# Redesigning a helical minibinder against a bacterial tetrahydropterin synthase

The target was 6-carboxy-5,6,7,8-tetrahydropterin synthase from Bacteria, an enzyme family known for its part in making 7-deazapurines. Everything said here about binding, structures and outcomes alike, comes from computed predictions, not measurements.

Target sequence: MILVRKYSFQAARKLTKIAPDHICANLHGHTFHITIRIEGPINKKNDFVMDFYDIDKIFNKSVFNLLDHKYLNDIKGLESPTTENLAKWIWNKLVKKLPILKEVNVFENDVYGCVYKGD

Starting binder, 87 residues: MRERAVEILRRLARGERVSEEEYEVLAEVAKELESRRLLSPLDDFIIMVAVLHQKGIPISKEIVLNFAGGFSEELRELFPGAKRVRR

This is the structural model for those sequences.
């Protein structure tokens, strides 16, 4: 059974490894849309794969509270804060506390994003 | 004070200079907004500009328009000159 949980947060960034005249090379902001997918068996005690309340506690402490309304370039591991690197960073913050994590989606707008499934 | 914060953002988006007292208005509004559970795109914009100013980042017209352009369609409509931020 796959559980799906969506989150969003707002953050500022600039991309540092691209042409200086690219709009993303200047400081800009996004609403980032995150989807996580968790896969496991239904627990016979409560008929949950995992309680969404417990998922939210992990995500808020490990990801949301560190990223929301922040300048991403100042965060360790996000000095080059591409959408791809953000997805990997989120995975790495979650996977030890949430070993049934299968996928992290990061969308930087309503049009495009990336999917990371771990290495 | 929220309406005053919005007018300060519009002045920044027009390239007008904003005093330190006006940035203190943004900071005060941002602090009150951060205690709320539900924020509009405009509330998020107020908070982010206040955060960047507190970090010592100069707030230019280009930065303001790039924020409005990157955050939502609603903000792109409210701030003339804002464009979608694209890769």
């Amino acid at each position: 059974m796959i559980l799906v949980r969506k989150y969003s947060f707002q953050a500022a960034r600039k991309l540092t490894k691209i042409a200086p005249d690219h709009i993303c090379a200047n400081l800009h902001g996004h609403t980032f849309h995150i989807t996580i997918r968790i896969e496991g068996p239904i627990n016979k005690k409560n008929d949950f794969v995992m309680d969404f309340y417990d998922i939210d506690k992990i995500f808020n402490k490990s990801v949301f509270n560190l990223l929301d309304h922040k300048y991403l370039n100042d965060i360790k591991g996000l000095e080059s804060p591409t959408t791809e690197n953000l997805a990997k960073w989120i995975w790495n913050k979650l996977v030890k506390k949430l070993p049934i994590l299968k996928e992290v989606n990061v969308f930087e707008n309503d049009v495009y994003g990336c999917v990371y499934k771990g290495d | 004070m929220r309406e005053r914060a919005v007018e300060i953002l519009r002045r920044l988006a027009r390239g007008e200079r904003v005093s330190e007292e006006e940035y203190e208005v943004l900071a005060e509004v941002a602090k009150e907004l951060e205690s709320r559970r539900l924020l509009s795109p405009l509330d998020d914009f107020i908070i982010m500009v206040a955060v960047l100013h507190q970090k010592g980042i100069p707030i230019s017209k280009e930065i303001v328009l790039n924020f409005a352009g990157g955050f939502s369609e609603e903000l792109r409509e409210l701030f003339p000159g804002a464009k979608r931020v694209r890769r």

The binder met the target with two helices and its C-terminal tail. Helix 3 of the binder (D44, I47, M48, L52, K55) lay over the target's Q10–A12 strand and its H69–Y71 loop, with K55 in a salt bridge to target D74. Helix 4 (E62, I63, N66, F67, F71) covered target L27 and the H28–T31 strand. In the tail, R84 paired with target D110, V85 sat against I23, H28 and H30, and R87 bridged to E84 and E108. Each mutant below is compared with the incumbent, the best design at that point.

## 1. D44Q/G70E/E77R

The first mutant combined swaps in helices 3, 4 and 5. Predicted binding after D44Q/G70E/E77R was about the same, so the incumbent stayed. D44 had touched target Q10 and hydrogen-bonded to H69; Q44 kept both neighbors but moved the hydrogen bond to Q10. E70 settled against H30, where glycine had made only slight contact, and position 77 faced no target residue before or after. Glutamine is polar like aspartate, which probably let it stand in.

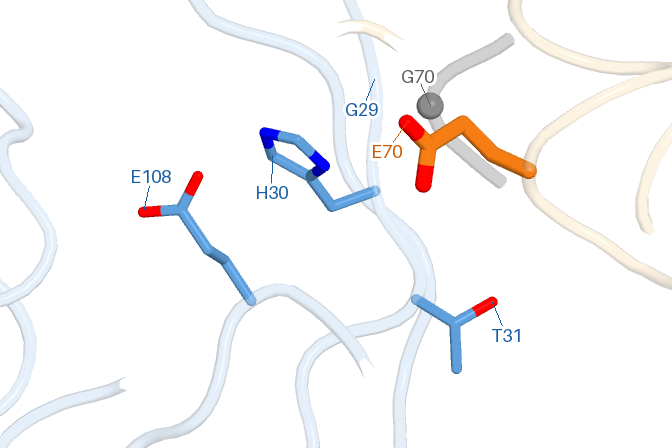
G70E near target residues G29, H30, T31 and E108, with the old side chain gray, the new one orange and the target's residues blue. Each close-up shows one of several predicted models, with close polar atoms joined by dashes; only those that persist from model to model count as bonds in the text.

## 2. E62I/I63V/R84M

Two swaps fell in helix 4 and one in the tail. The binder with E62I/I63V/R84M was predicted to bind the target about as avidly as the incumbent, which was kept. I62 gave up glutamate's hydrogen bond to target N26, V63 still covered L27, and M84 exchanged the salt bridge with D110 for contact with N109. Neither polar link seemed essential, though compensation among the three swaps can't be excluded.

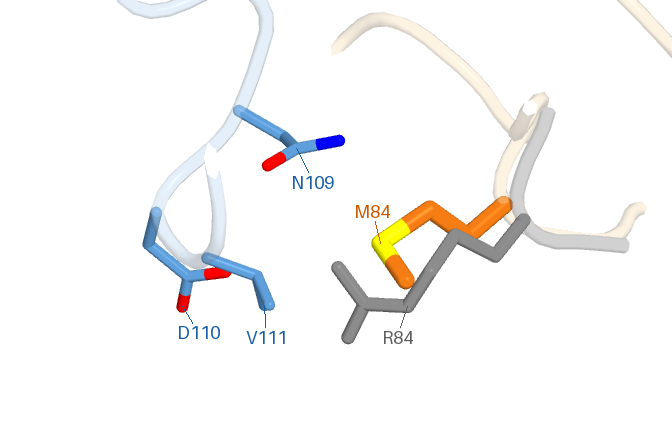
R84M beside target residues N109, D110 and V111.

## 3. M48F

This mutant carried one swap, in the middle of helix 3. By the model's ranking, M48F appeared to compromise binding, and the incumbent remained. M48 had nestled against target A11, A12 and H69. The model could not place the phenylalanine mutant reliably, so its contacts can't be described. A plausible reason is that the rigid, bulkier ring suited the space beside two small alanines less well than flexible methionine.

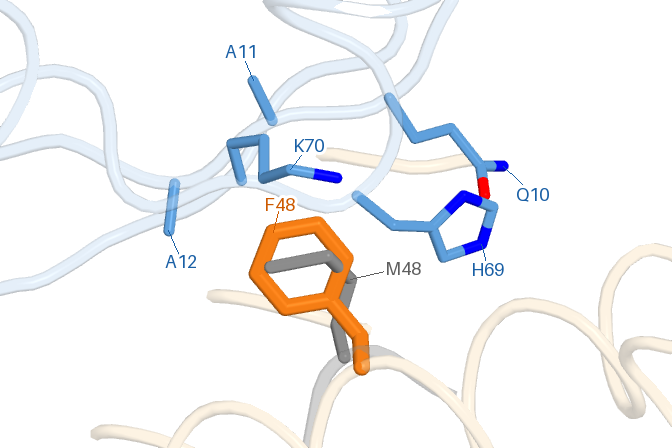
M48F near target residues Q10, A11, A12, H69 and K70.

## 4. L38G/I47T/M48F

M48F returned, joined by I47T one residue earlier in helix 3 and L38G in a loop away from the target. Predicted outcome for L38G/I47T/M48F: a large loss of affinity, with the incumbent unchanged. I47 had covered target H69, while L38 had no steady contact. Again the pose was too uncertain to interpret. Threonine offers less greasy surface than isoleucine, which may have added to the trouble, but the swaps weren't separated.

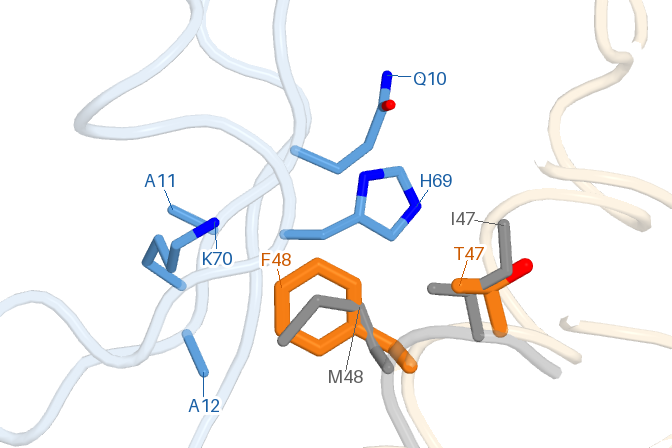
M48F and I47T near target residues Q10, A11, A12, H69 and K70.

## 5. F45L

The next single swap was also in helix 3, at a position turned away from the target. When introduced into this binder, F45L was predicted to improve binding, and the mutant became the incumbent. Neither side chain reached the target, and the one recorded change was a loss: I57 no longer touched Y71. The contacts therefore don't explain the gain; an effect within the binder is possible but unproven.

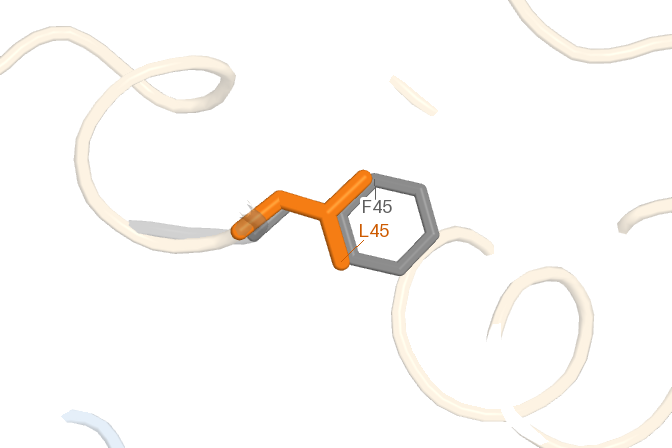
F45L, with no target residue close enough to be drawn.

## 6. L52V/I57L/R84P

Here the swaps fell in helix 3, the loop after it and the tail. Predicted binding after L52V/I57L/R84P was far stronger, and all three were carried forward. V52 still covered target L27 despite being smaller. L57 touched both L27 and Y71, where I57 had been left with L27 alone. P84 gave up the salt bridge with D110. Better hydrophobic cover from L57 may have contributed, but the gain belongs to the trio.

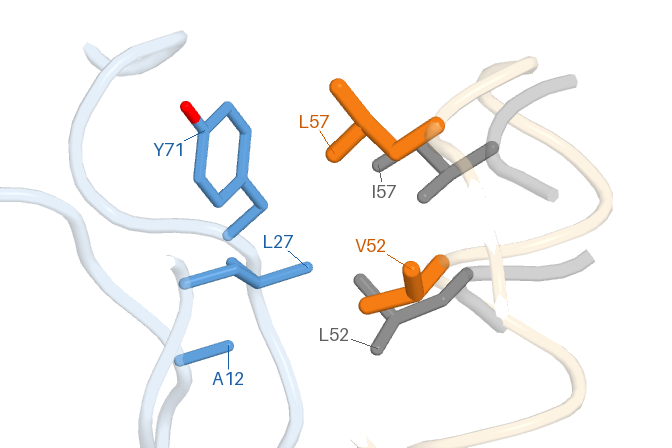
L52V and I57L around target residues A12, L27 and Y71.

## 7. S35K/E62Q/I63T

One swap was in helix 2 and two were at the start of helix 4. The binder with S35K/E62Q/I63T was predicted to bind the target more avidly than the incumbent, and it took over that role. Positions 35 and 62 had no steady target contact in either version. T63 stayed against L27, as I63 had. So the listed contacts hardly changed and don't account for the improvement or say which swap mattered.

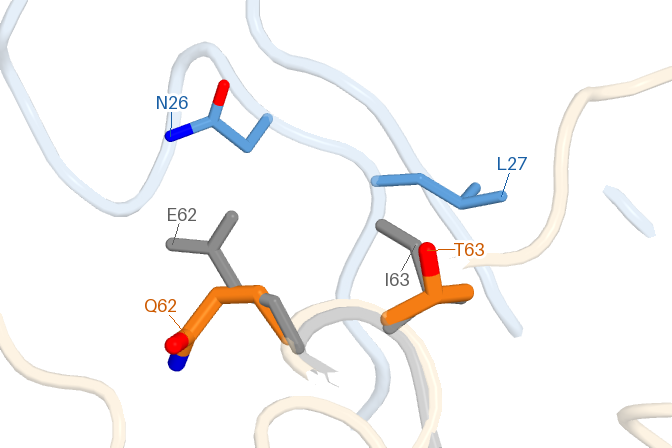
I63T and E62Q near target residues N26 and L27.

## 8. F71R

F71 sat at the far end of helix 4, its ring against target Q10, G29 and H30 and its backbone hydrogen-bonded to T31. By the model's ranking, F71R appeared to compromise binding severely, so the incumbent stayed. R71 kept the backbone bond and added side-chain hydrogen bonds to Q10 and T31, but it lost the packing on G29 and H30. The likely reason is that a charged chain replaced an aromatic surface, and the new polar bonds did not make up for it.

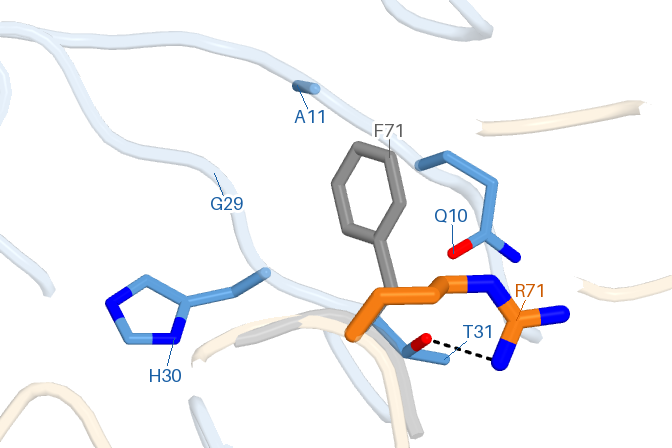
F71R near target residues Q10, A11, G29, H30 and T31.

## 9. K55R/T63Y/F71H

This mutant altered helix 3 once and helix 4 twice. Predicted outcome for K55R/T63Y/F71H: a large loss of affinity; the incumbent was kept. R55 held the salt bridge to target D74 but left Y71. Y63 spread over A12, L27 and H28, while N66 lost its contacts with L27 and H28. H71 made only faint contact with Q10 and T31. Histidine is smaller and more polar than phenylalanine, a probable part of the problem.

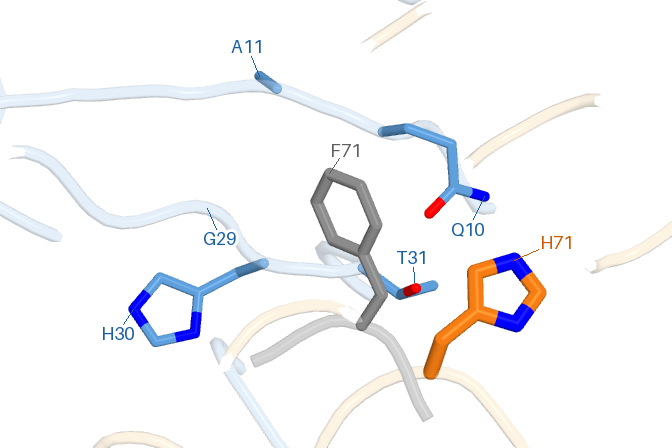
F71H near target residues Q10, A11, G29, H30 and T31.

## 10. L57I/P58A/R87K

Two neighboring loop swaps were paired with one at the C-terminus. When introduced into this binder, L57I/P58A/R87K was predicted to impair binding, and nothing was carried forward. I57 kept target Y71 but lost L27, which V52 also released. P58 had made only slight contact, and A58 made none. K87 lost the salt bridge to E84 and the backbone hydrogen bond to Y112. Lysine is also positive, so charge alone evidently didn't preserve arginine's contacts.

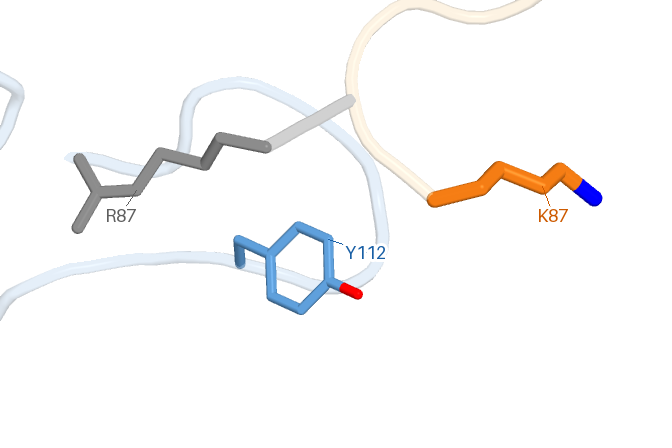
R87K near target residue Y112, with the old binder laid onto the new pose.

## 11. L39M/L57M/F71Y

Two loop swaps joined another at the end of helix 4. Predicted binding after L39M/L57M/F71Y was weaker, and the incumbent held. M57 still touched target L27 and Y71. Y71 of the binder kept the phenylalanine's contacts and added a side-chain hydrogen bond to the backbone of A11. However, M48 lost K70, and the backbone bond between G70 and T31 disappeared. Those losses may matter, but the mutant can't show which swap caused them.

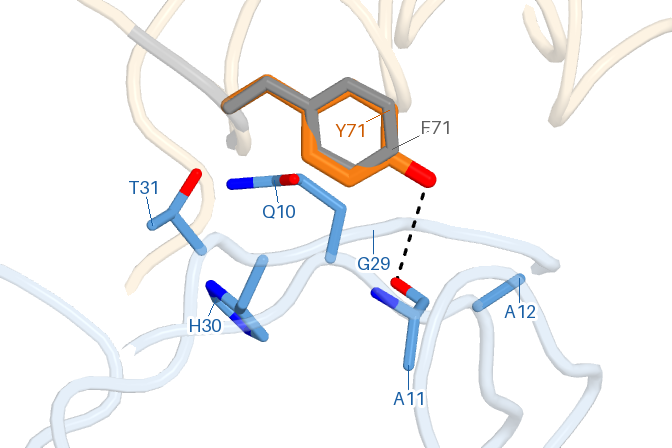
F71Y near target residues Q10, A11, A12, G29, H30 and T31.

## 12. I47F/G70H/R86Q

The swaps were spread over helix 3, helix 4 and the tail. The binder with I47F/G70H/R86Q was predicted to bind the target far less avidly than the incumbent, which stayed. F47 still covered H69, H70 gained contacts with G29 and H30, and Q86 hydrogen-bonded to Y112. Against that, the G70–T31 backbone bond was gone, K55 left Y71, and N66 lost its bond to the backbone of L27. New side-chain contacts apparently did not offset those losses.

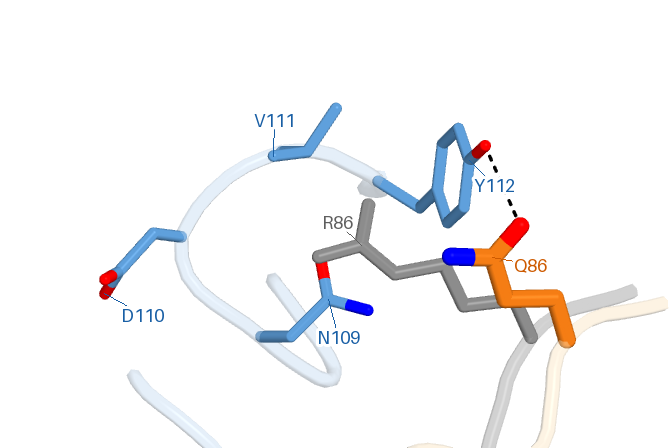
R86Q near target residues N109, D110, V111 and Y112.

## 13. F67E/G70E/V85L

Two helix 4 swaps were combined with one in the tail. By the model's ranking, F67E/G70E/V85L appeared to compromise binding severely, leaving the incumbent in place. F67 had covered target A12, L27, H28 and G29, and V85 had covered I23, H28 and H30. No reliable pose emerged for the mutant. Putting a negative charge where an aromatic ring had met largely nonpolar surface is a likely contributor, though not an isolated one.

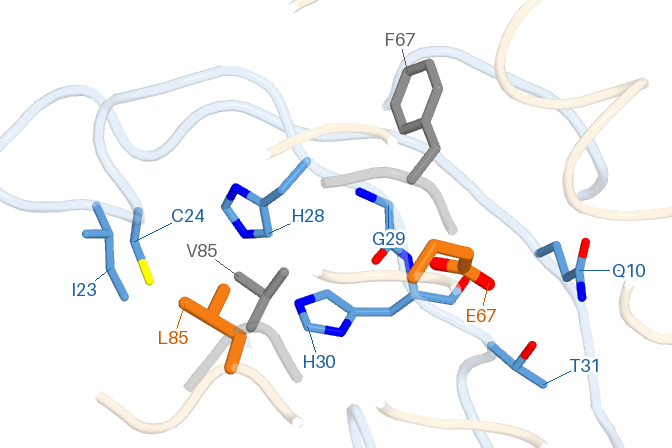
V85L and F67E near target residues Q10, I23, C24, H28, G29, H30 and T31.

## 14. G70D

This single swap revisited the glycine near the end of helix 4. Predicted outcome for G70D: a large loss of affinity, with no change of incumbent. D70 touched G29 and H30 and hydrogen-bonded to H30, yet the backbone bond between G70 and T31 vanished. K55 also left Y71, and N66 lost the backbone of L27. The side chain probably disturbed a close backbone approach that glycine, having none, allowed.

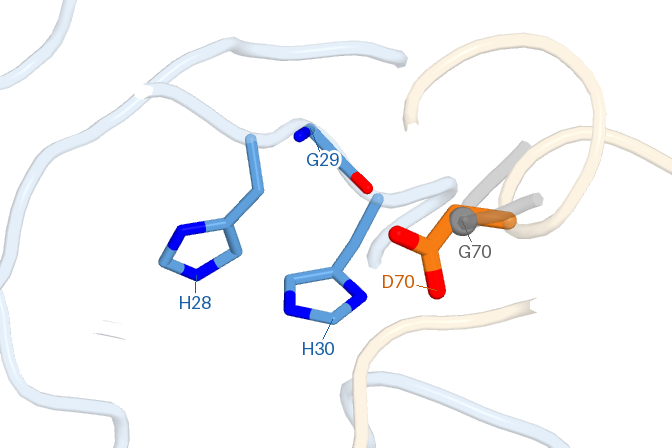
G70D near target residues H28, G29 and H30.

## 15. D44E/K55V/R86L

Two helix 3 swaps accompanied one in the tail. When introduced into this binder, D44E/K55V/R86L was predicted to impair binding greatly, and the incumbent survived. E44 kept D44's contacts with Q10 and H69. V55 lost both the packing on Y71 and the salt bridge to D74, as expected for an uncharged, shorter side chain. L86 touched Y112, and R87's backbone formed new hydrogen bonds, but these didn't rescue the mutant.

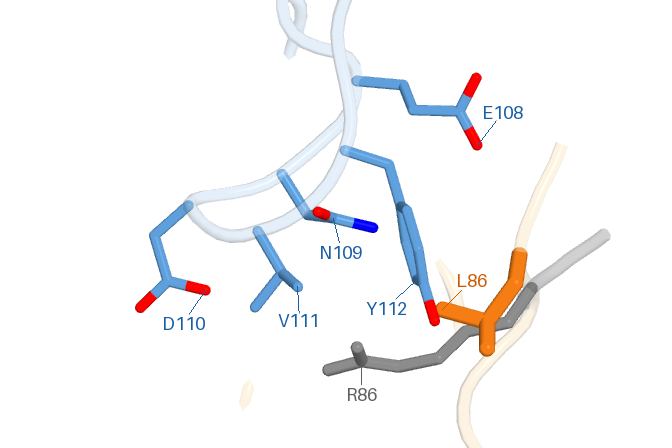
R86L near target residues E108, N109, D110, V111 and Y112.

## 16. I47V/L57V/G70S

All three swaps exchanged one small or greasy residue for another of modest size. Predicted binding after I47V/L57V/G70S was far weaker, and the incumbent stayed. V47 still met H69, and V57 still met L27 and Y71. S70's side chain bonded to the backbone of G29, but the G70–T31 backbone bond was lost, as was N66's bond to L27. Shorter side chains may also have filled the site less well.

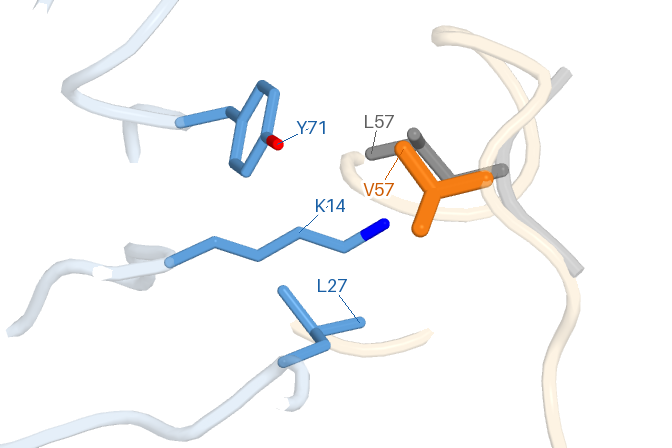
L57V near target residues K14, L27 and Y71.

## 17. V52L/L57I/T63I

The last mutant put the starting residues back at three positions around target L27. The binder with V52L/L57I/T63I was predicted to bind the target far less avidly than the incumbent. L52 reached more of the target, touching A12, L27 and Y71, and I63 kept L27. But I57 made only faint contact, and the G70–T31 backbone bond disappeared. One larger side chain apparently couldn't compensate for poorer contact elsewhere.

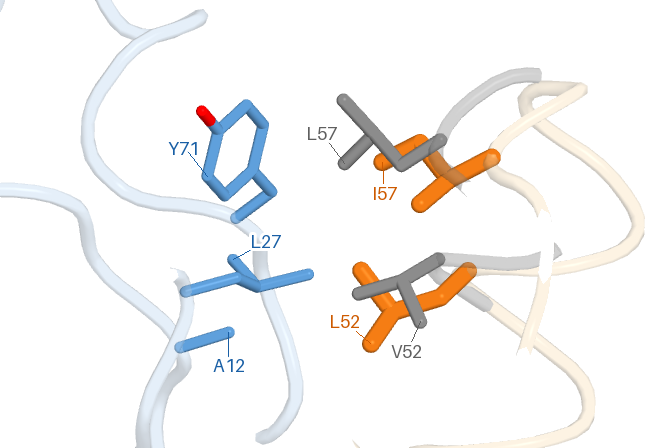
V52L and L57I near target residues A12, L27 and Y71.

## The final design

The best design overall was the mutant from round 7, carrying F45L, L52V, I57L, R84P, S35K, E62Q and I63T. It was predicted to bind far more strongly than the start, with a confident interface.

Final binder: MRERAVEILRRLARGERVSEEEYEVLAEVAKELEKRRLLSPLDDLIIMVAVVHQKGLPISKQTVLNFAGGFSEELRELFPGAKPVRR

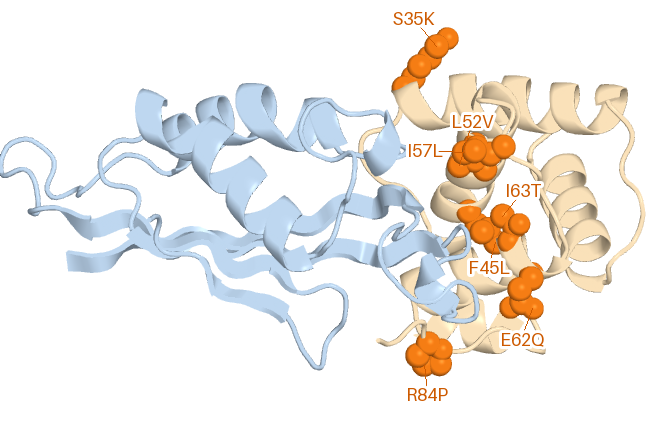
The whole final complex, target pale blue and binder pale orange, with the side chains that differ from the start as orange spheres.

## What this target wants from a binder

The predictions favor a phenylalanine at binder position 71, against target Q10, G29 and H30. Arginine alone cost a great deal there, and mutants with histidine or tyrosine also fell, though in company. Position 70 is best left as glycine in the final design: aspartate alone was very costly, even with new contacts. Glutamate there was tolerated in the starting design, so this demand depends on context.

In helix 3, methionine at 48 is favored over phenylalanine beside A11 and A12. Isoleucine at 47 and lysine at 55, which pairs with D74 and covers Y71, look worth keeping, but their replacements were tested only in combinations. Around L27, valine at 52, leucine at 57 and threonine at 63 worked well as a set, as did phenylalanine at 67. In the tail, arginine at 87 seems useful, whereas R84's salt bridge with D110 appears dispensable.

What to avoid is trading a well-fitted greasy or backbone contact for a new polar one: added hydrogen bonds repeatedly failed to rescue such mutants. And F45L is a reminder that a swap out of the target's reach can still matter.